Biochemist: The target is a bacterial HxlR family transcriptional regulator: MASPPPCPPSCPVATAARIVEGKWTTLIVRELLGGCKRFSELQRSLPGISAKVLTERLKLLEEYHLLSKRTYACIPPKTEYSLTALGMDLQQVIQAMASFGTAMQQAAAGQRDQA

The starting binder is a nanobody: EVQLVESGGGLVQPGGSLRLSCAASGTTFDILAMSWVRQAPGKGLEWVATINKDGDRTDYVDSVKGRFTISRDNAKKSLYLQMNSLRAEDTAVYYCARGPIVEDNPRYRGQGTLVTVSS

Backbone model:
């Protein structure tokens, strides 16, 4: 039985997979495609995410240059998160995930109807 | 891939009004925040306004607040900028752009439409 060769460390699929792995990263990106959000707005839009996990995921996305913080000079200071231009390239990935997820949901509904 | 085409620019007198339109093509317009940005002659790109995907949050640069209104129609995949009480300093090429914050990246904006405010 033959397996496909392993992806090398520089493999583009492996690079993308490291970024989108985990429950929350793609959901955070999806929210930010729709507009800038403060931390609390993101947390409310992602029921079940802890502040610790959200902080860790936002830091990761910032380290990959996929989002940025913007702090408004007001009292008290306001911080919002938004996607960079590179982060906007994830739009196509999010759309593909949504299309596949819809197909999976339809397949599950059809199987239930055949029973 | 979203492609963006701006229209509605032209010559207008100070105090006049103009409505810019941006037609989007592609399947993803309704999941994106959208912005208008402008570039005056010899100047850099200036953010003008942003609207979230649902249209219920808008933000404007201070110099246009009360005069400009950003809106969208997701069924028509269209973004609009209603510009009232125009001033000479509003003269610029206006671009629509995808994204919640406007970066200077041509991949994410259209070709622009020229607005000239002059007597």

Where do they meet?

Structural biologist: The site combines the target's L33 to C36 turn, strand residues including E80 and S82, and a helical stretch from A85 to A98. All three nanobody CDR loops contribute. Structures and outcomes here come from a predictive model, so real binding may differ. Numbering is sequential along each chain, with no antibody scheme, and mutations are always in the binder.

Biochemist: The first round is L32R/E103I. In CDR1, L32 rests against target L33 and Q91; in CDR3, E103 touches target A85. Is predicted binding preserved, improved or reduced?

Structural biologist: Greatly reduced, with no reliable pose. Burying arginine's charge may be costly, but the two mutations cannot be separated.

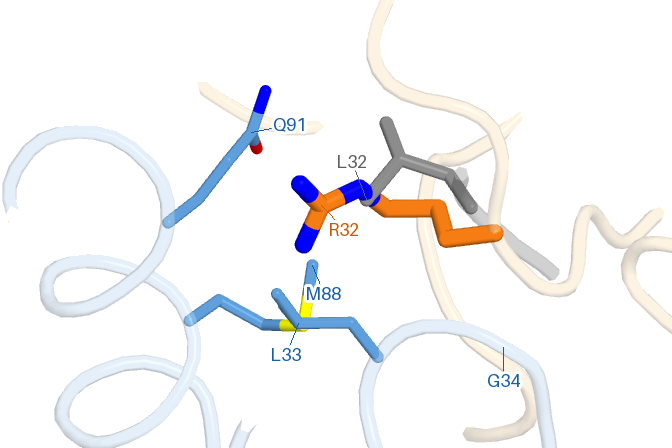
L32R overlaid on the earlier pose, with the old side chain gray, the new one orange, and target L33, G34, M88 and Q91 blue. Only one of the repeated predictions is pictured each time, with dashes for its possible hydrogen bonds; the text goes by what most predictions agree on, which may be fewer bonds.

Biochemist: Binder I31, in CDR1, makes a backbone hydrogen bond with target G34. Is I31H expected to stick better?

Structural biologist: No, much worse, and its placement is uncertain. Histidine offers the same backbone, so its more polar side chain may be responsible.

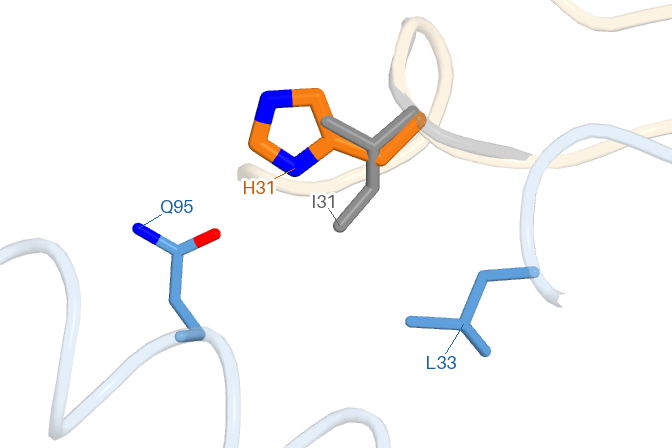
I31H overlaid on the earlier pose, beside target L33 and Q95.

Biochemist: R107 in CDR3 forms a salt bridge with target D89. Is R107F modelled as tighter or looser than the current lead?

Structural biologist: Looser. No dependable pose emerges, but phenylalanine cannot pair with aspartate's charge, which plausibly explains the loss.

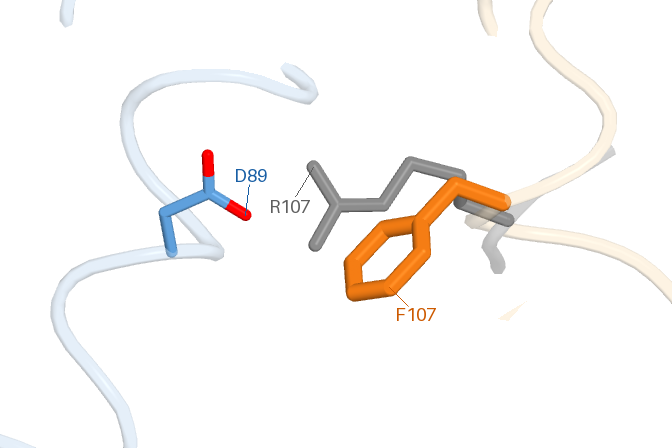
R107F beside target D89.

Biochemist: G99 in CDR3 just grazes target M88. Does G99I preserve, improve or reduce predicted binding?

Structural biologist: It reduces it sharply, leaving no convincing pose. Isoleucine may not fit, or the loop may need backbone angles that favor glycine.

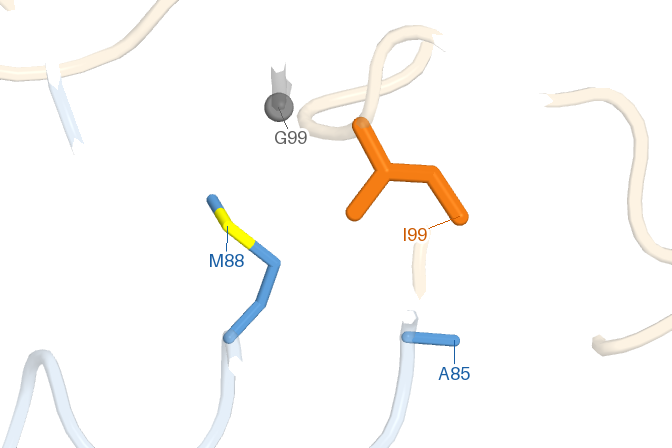
G99I with target A85 and M88.

Biochemist: I31R replaces the isoleucine whose backbone bonds to target G34. Should that help the binder hold on?

Structural biologist: No, predicted binding is far worse and the pose is unresolved. A charged group may be poorly suited to the partly nonpolar surface nearby.

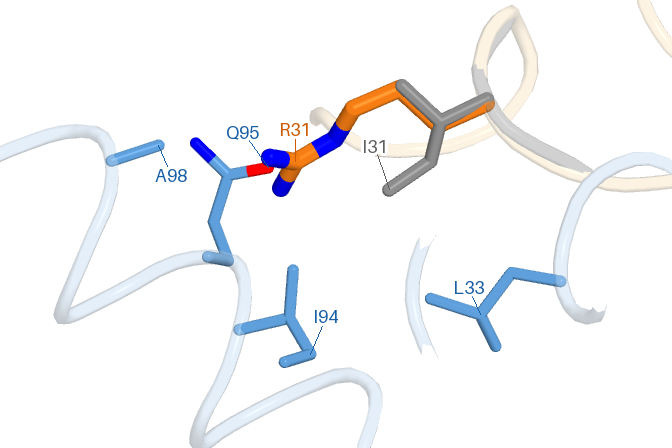
I31R overlaid on the earlier pose, near target L33, I94, Q95 and A98.

Biochemist: In CDR2, N52 brushes target G34 and R57 forms a salt bridge with target E80. Is N52D/R57F predicted to be tighter or looser?

Structural biologist: Looser, without a trustworthy pose. Removing a positive charge and adding a negative one could each disfavor an approach to target E80.

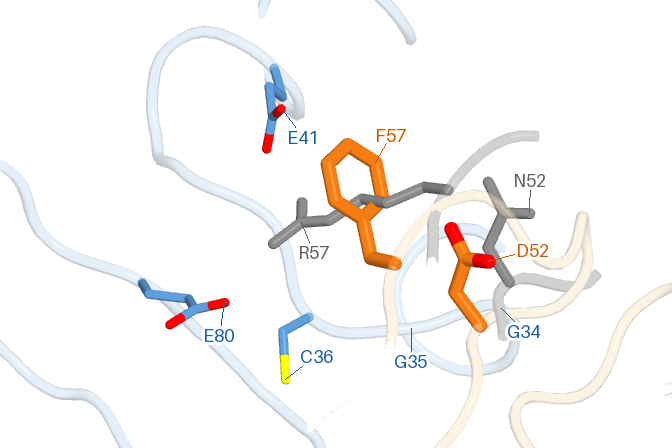
N52D/R57F with target G34, G35, C36, E41 and E80.

Biochemist: A33 in CDR1 shares a backbone hydrogen bond with target L33 and touches target G34. P100 in CDR3 lies against target C36 and S82. What happens to modelled binding with A33T/P100L?

Structural biologist: It falls steeply, and the new contacts are uncertain. Two larger side chains might crowd the target's turn, though either could be responsible alone.

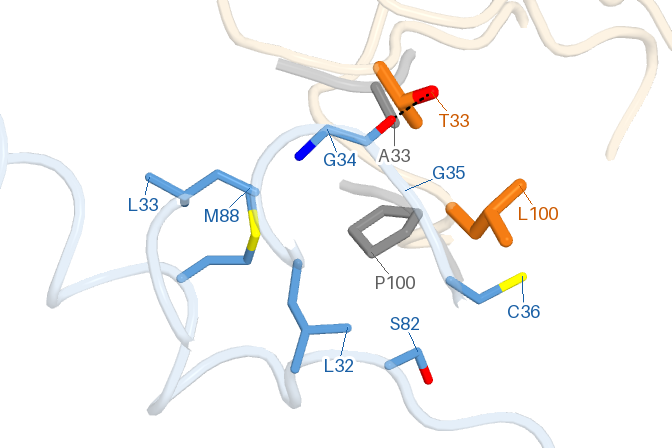
A33T/P100L near target L33 to C36, S82 and M88.

Biochemist: Does A33V alone, replacing that same alanine beside target L33 and G34, improve the predicted grip?

Structural biologist: No, it stays roughly where it was. Valine keeps the backbone bond and touches target G34, G35 and M88, while binder Y108 loses its contact with that methionine. These changes may offset each other. The starting design remains the current lead.

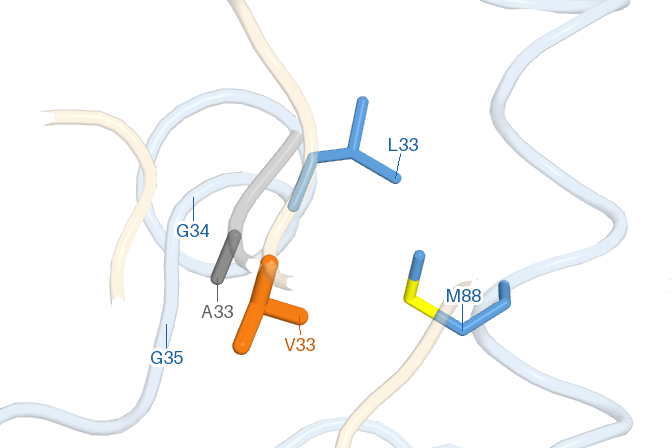
A33V with target L33, G34, G35 and M88.

Biochemist: Binder L32 contacts target L33 and Q91, whereas I101 in CDR3 has no consistent partner. Is L32S/I101L computed to bind more tightly or loosely?

Structural biologist: Far more loosely, with no credible pose. Small, polar serine probably gives up nonpolar packing, although I101L may also contribute.

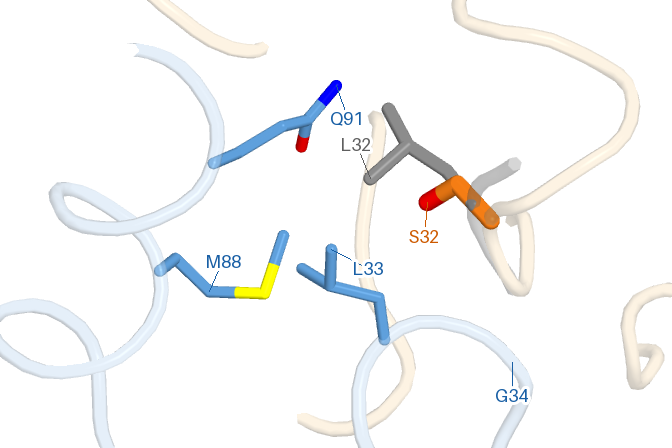
L32S with target L33, G34, M88 and Q91.

Biochemist: L32V changes that same leucine against target L33 and Q91. Is expected binding preserved, improved or reduced?

Structural biologist: Improved, so L32V enters the current lead. Valine keeps both contacts and adds target M88, which binder Y108 stops touching. A compact side chain that is still nonpolar seems to fit better.

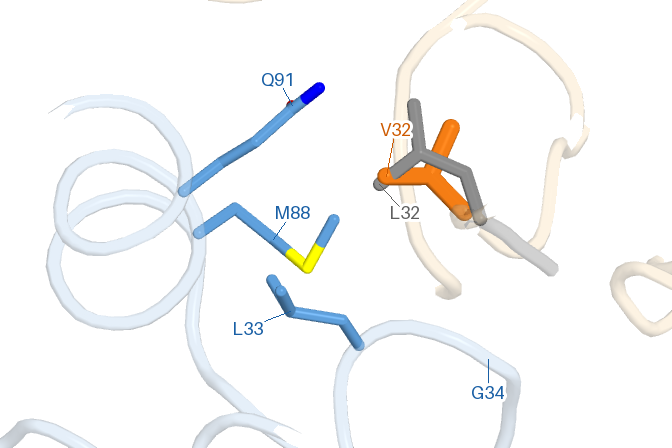
L32V with target L33, G34, M88 and Q91.

Biochemist: K53 in CDR2 sits against target G34, and their backbones share a hydrogen bond. Does K53E strengthen predicted binding?

Structural biologist: No, it weakens it greatly, and the binder cannot be placed reliably. Those contacts alone do not explain why; charge reversal may be unfavorable at a site containing target E80.

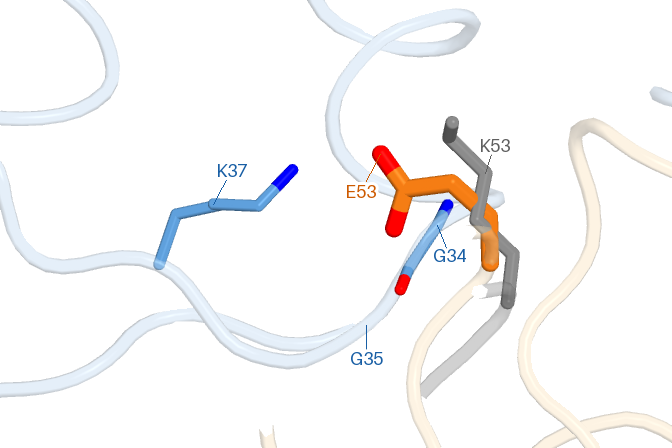
K53E near target G34, G35 and K37.

Biochemist: In the current lead, binder I31 only skims target L33, G34 and Q95. Is I31W a tighter or looser binder in the model?

Structural biologist: Tighter, and it is carried forward with L32V. Tryptophan makes the backbone bond to target G34 and lies against target I94 and Q95. Binder T27 gains a hydrogen bond to target Q95, while binder Y108 loses packing against target D89. The broad, largely nonpolar ring probably covers the helix better than isoleucine, histidine or arginine can.

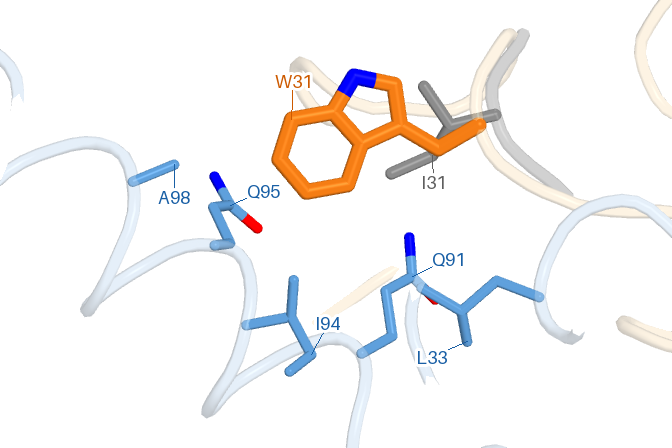
I31W with target L33, Q91, I94, Q95 and A98.

Biochemist: Binder E103 now has no stable contact, and binder R107 pairs with target D89. How does predicted binding respond to E103W/R107N?

Structural biologist: It is greatly reduced. Neither new residue engages the target steadily, and binder R98 loses its contacts with target M88 and its salt bridge to target D89. Binder R57 gains bonds to target C36 and E41, apparently too little compensation. Losing both salt bridges to the aspartate is a likely cause, though neither mutation is isolated.

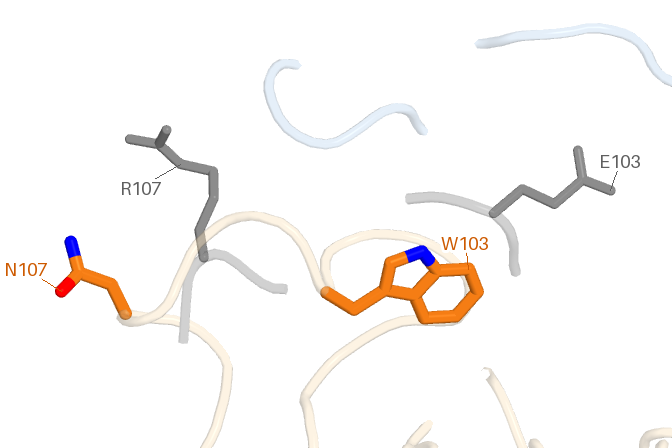
E103W/R107N with the old binder overlaid on the new pose and no target residue close enough to draw.

Biochemist: Binder A33 bonds to the backbone of target L33, and binder R107 retains its salt bridge to target D89. Is A33H/R107H expected to stick better?

Structural biologist: No, worse. Binder H33 keeps the backbone bond and touches target G34, G35 and M88, while binder H107 hydrogen bonds to target D89. Losing the charge pair may outweigh the added contacts, or H33 may fit awkwardly.

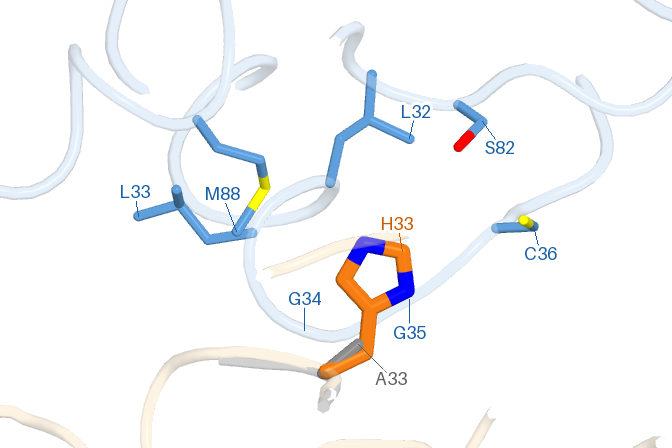
A33H near target L33 to C36, S82 and M88.

Biochemist: T27 in CDR1 hydrogen bonds to target Q95, and binder P100 now only brushes target S82 and L83. Is T27F/P100V predicted to be tighter or looser?

Structural biologist: Tighter, and both join the current lead. Binder F27 rests on target Q91, and binder V100 on target G35 and S82. Binder T28 trades some earlier contacts for hydrogen bonds from its backbone to target Q91 and Q95, and binder R98 gains one to target Q92. Better packing at both ends of the site may help, but neither mutation can take sole credit.

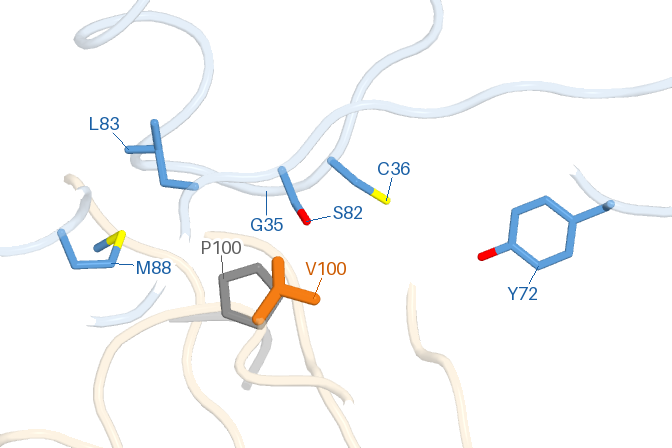
P100V with target G35, C36, Y72, S82, L83 and M88.

Biochemist: Binder T28 bonds to target Q91 and Q95. Binder R107 lies along target A85, L86 and D89, keeping its salt bridge. Does T28M/R107P preserve, improve or reduce modelled binding?

Structural biologist: It reduces it. Methionine merely touches target Q95, and proline only target A85. Binder I101 and D104 also lose their contacts with that alanine. The missing hydrogen bonds and charge pair could both matter, and proline may reshape CDR3.

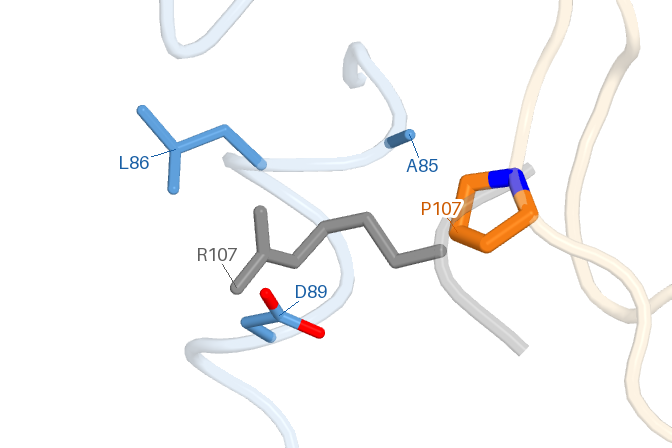
R107P with target A85, L86 and D89.

Biochemist: Binder W31 covers target I94 and Q95 and bonds to the backbone of target G34. Should W31H make the binder stick better?

Structural biologist: No, predicted binding is far worse. The backbone bond survives, but the packing on the helix disappears, and binder T28 and R98 lose polar contacts despite gains elsewhere in CDR3. Histidine seems too small and polar to substitute for tryptophan.

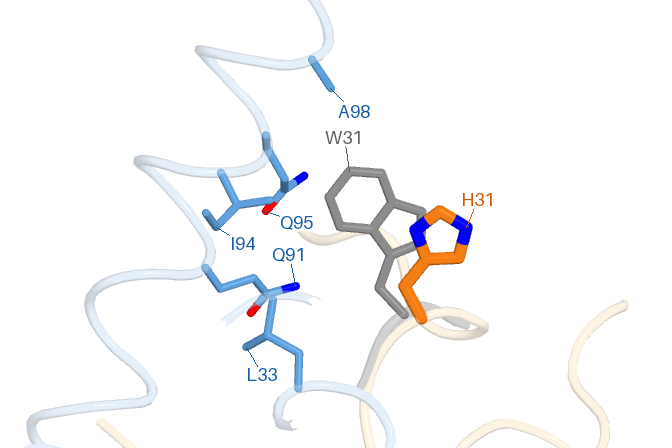
W31H with target L33, Q91, I94, Q95 and A98.

Biochemist: Which design comes out best overall?

Structural biologist: The one carrying T27F/I31W/L32V/P100V. Its interface is confidently modelled, and it is predicted to bind far better than the start.

Its sequence is: EVQLVESGGGLVQPGGSLRLSCAASGFTFDWVAMSWVRQAPGKGLEWVATINKDGDRTDYVDSVKGRFTISRDNAKKSLYLQMNSLRAEDTAVYYCARGVIVEDNPRYRGQGTLVTVSS

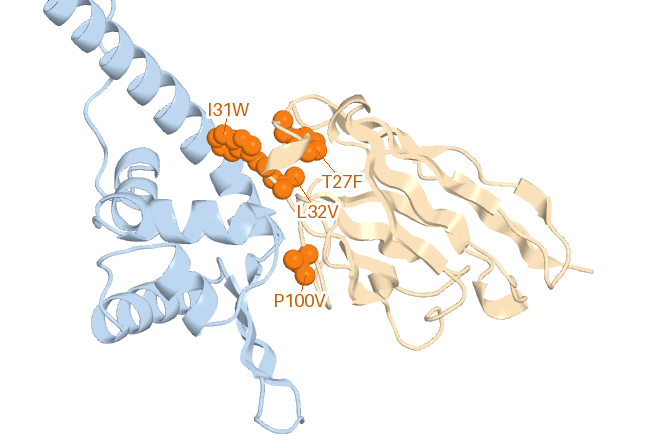
The final complex, with the target pale blue, the binder pale orange and the T27F/I31W/L32V/P100V side chains as orange spheres.

Biochemist: So what does this target want from a binder?

Structural biologist: The predictions favor nonpolar side chains sized to their places: a large aromatic at binder position 31 against target I94 and Q95, and a compact valine at 32 against target M88 and Q91. Binder F27 and V100 are favored as a pair. Backbone hydrogen bonds from binder positions 31, 33 and 53 hold target L33 and G34, while binder T28 bonds to target Q91 and Q95.

Around that core, they favor positive charge, with binder R98 and R107 meeting target D89 and binder R57 meeting target E80. Among these arginines, only R107 has a single mutation supporting its role.

On the binder, the predictions argue against histidine or arginine at 31, glutamate at 53, bulk at G99 and giving up R107. Alanine and valine serve about equally at 33. Polar or charged residues at 32 also look unfavorable, though that evidence comes only from paired mutations.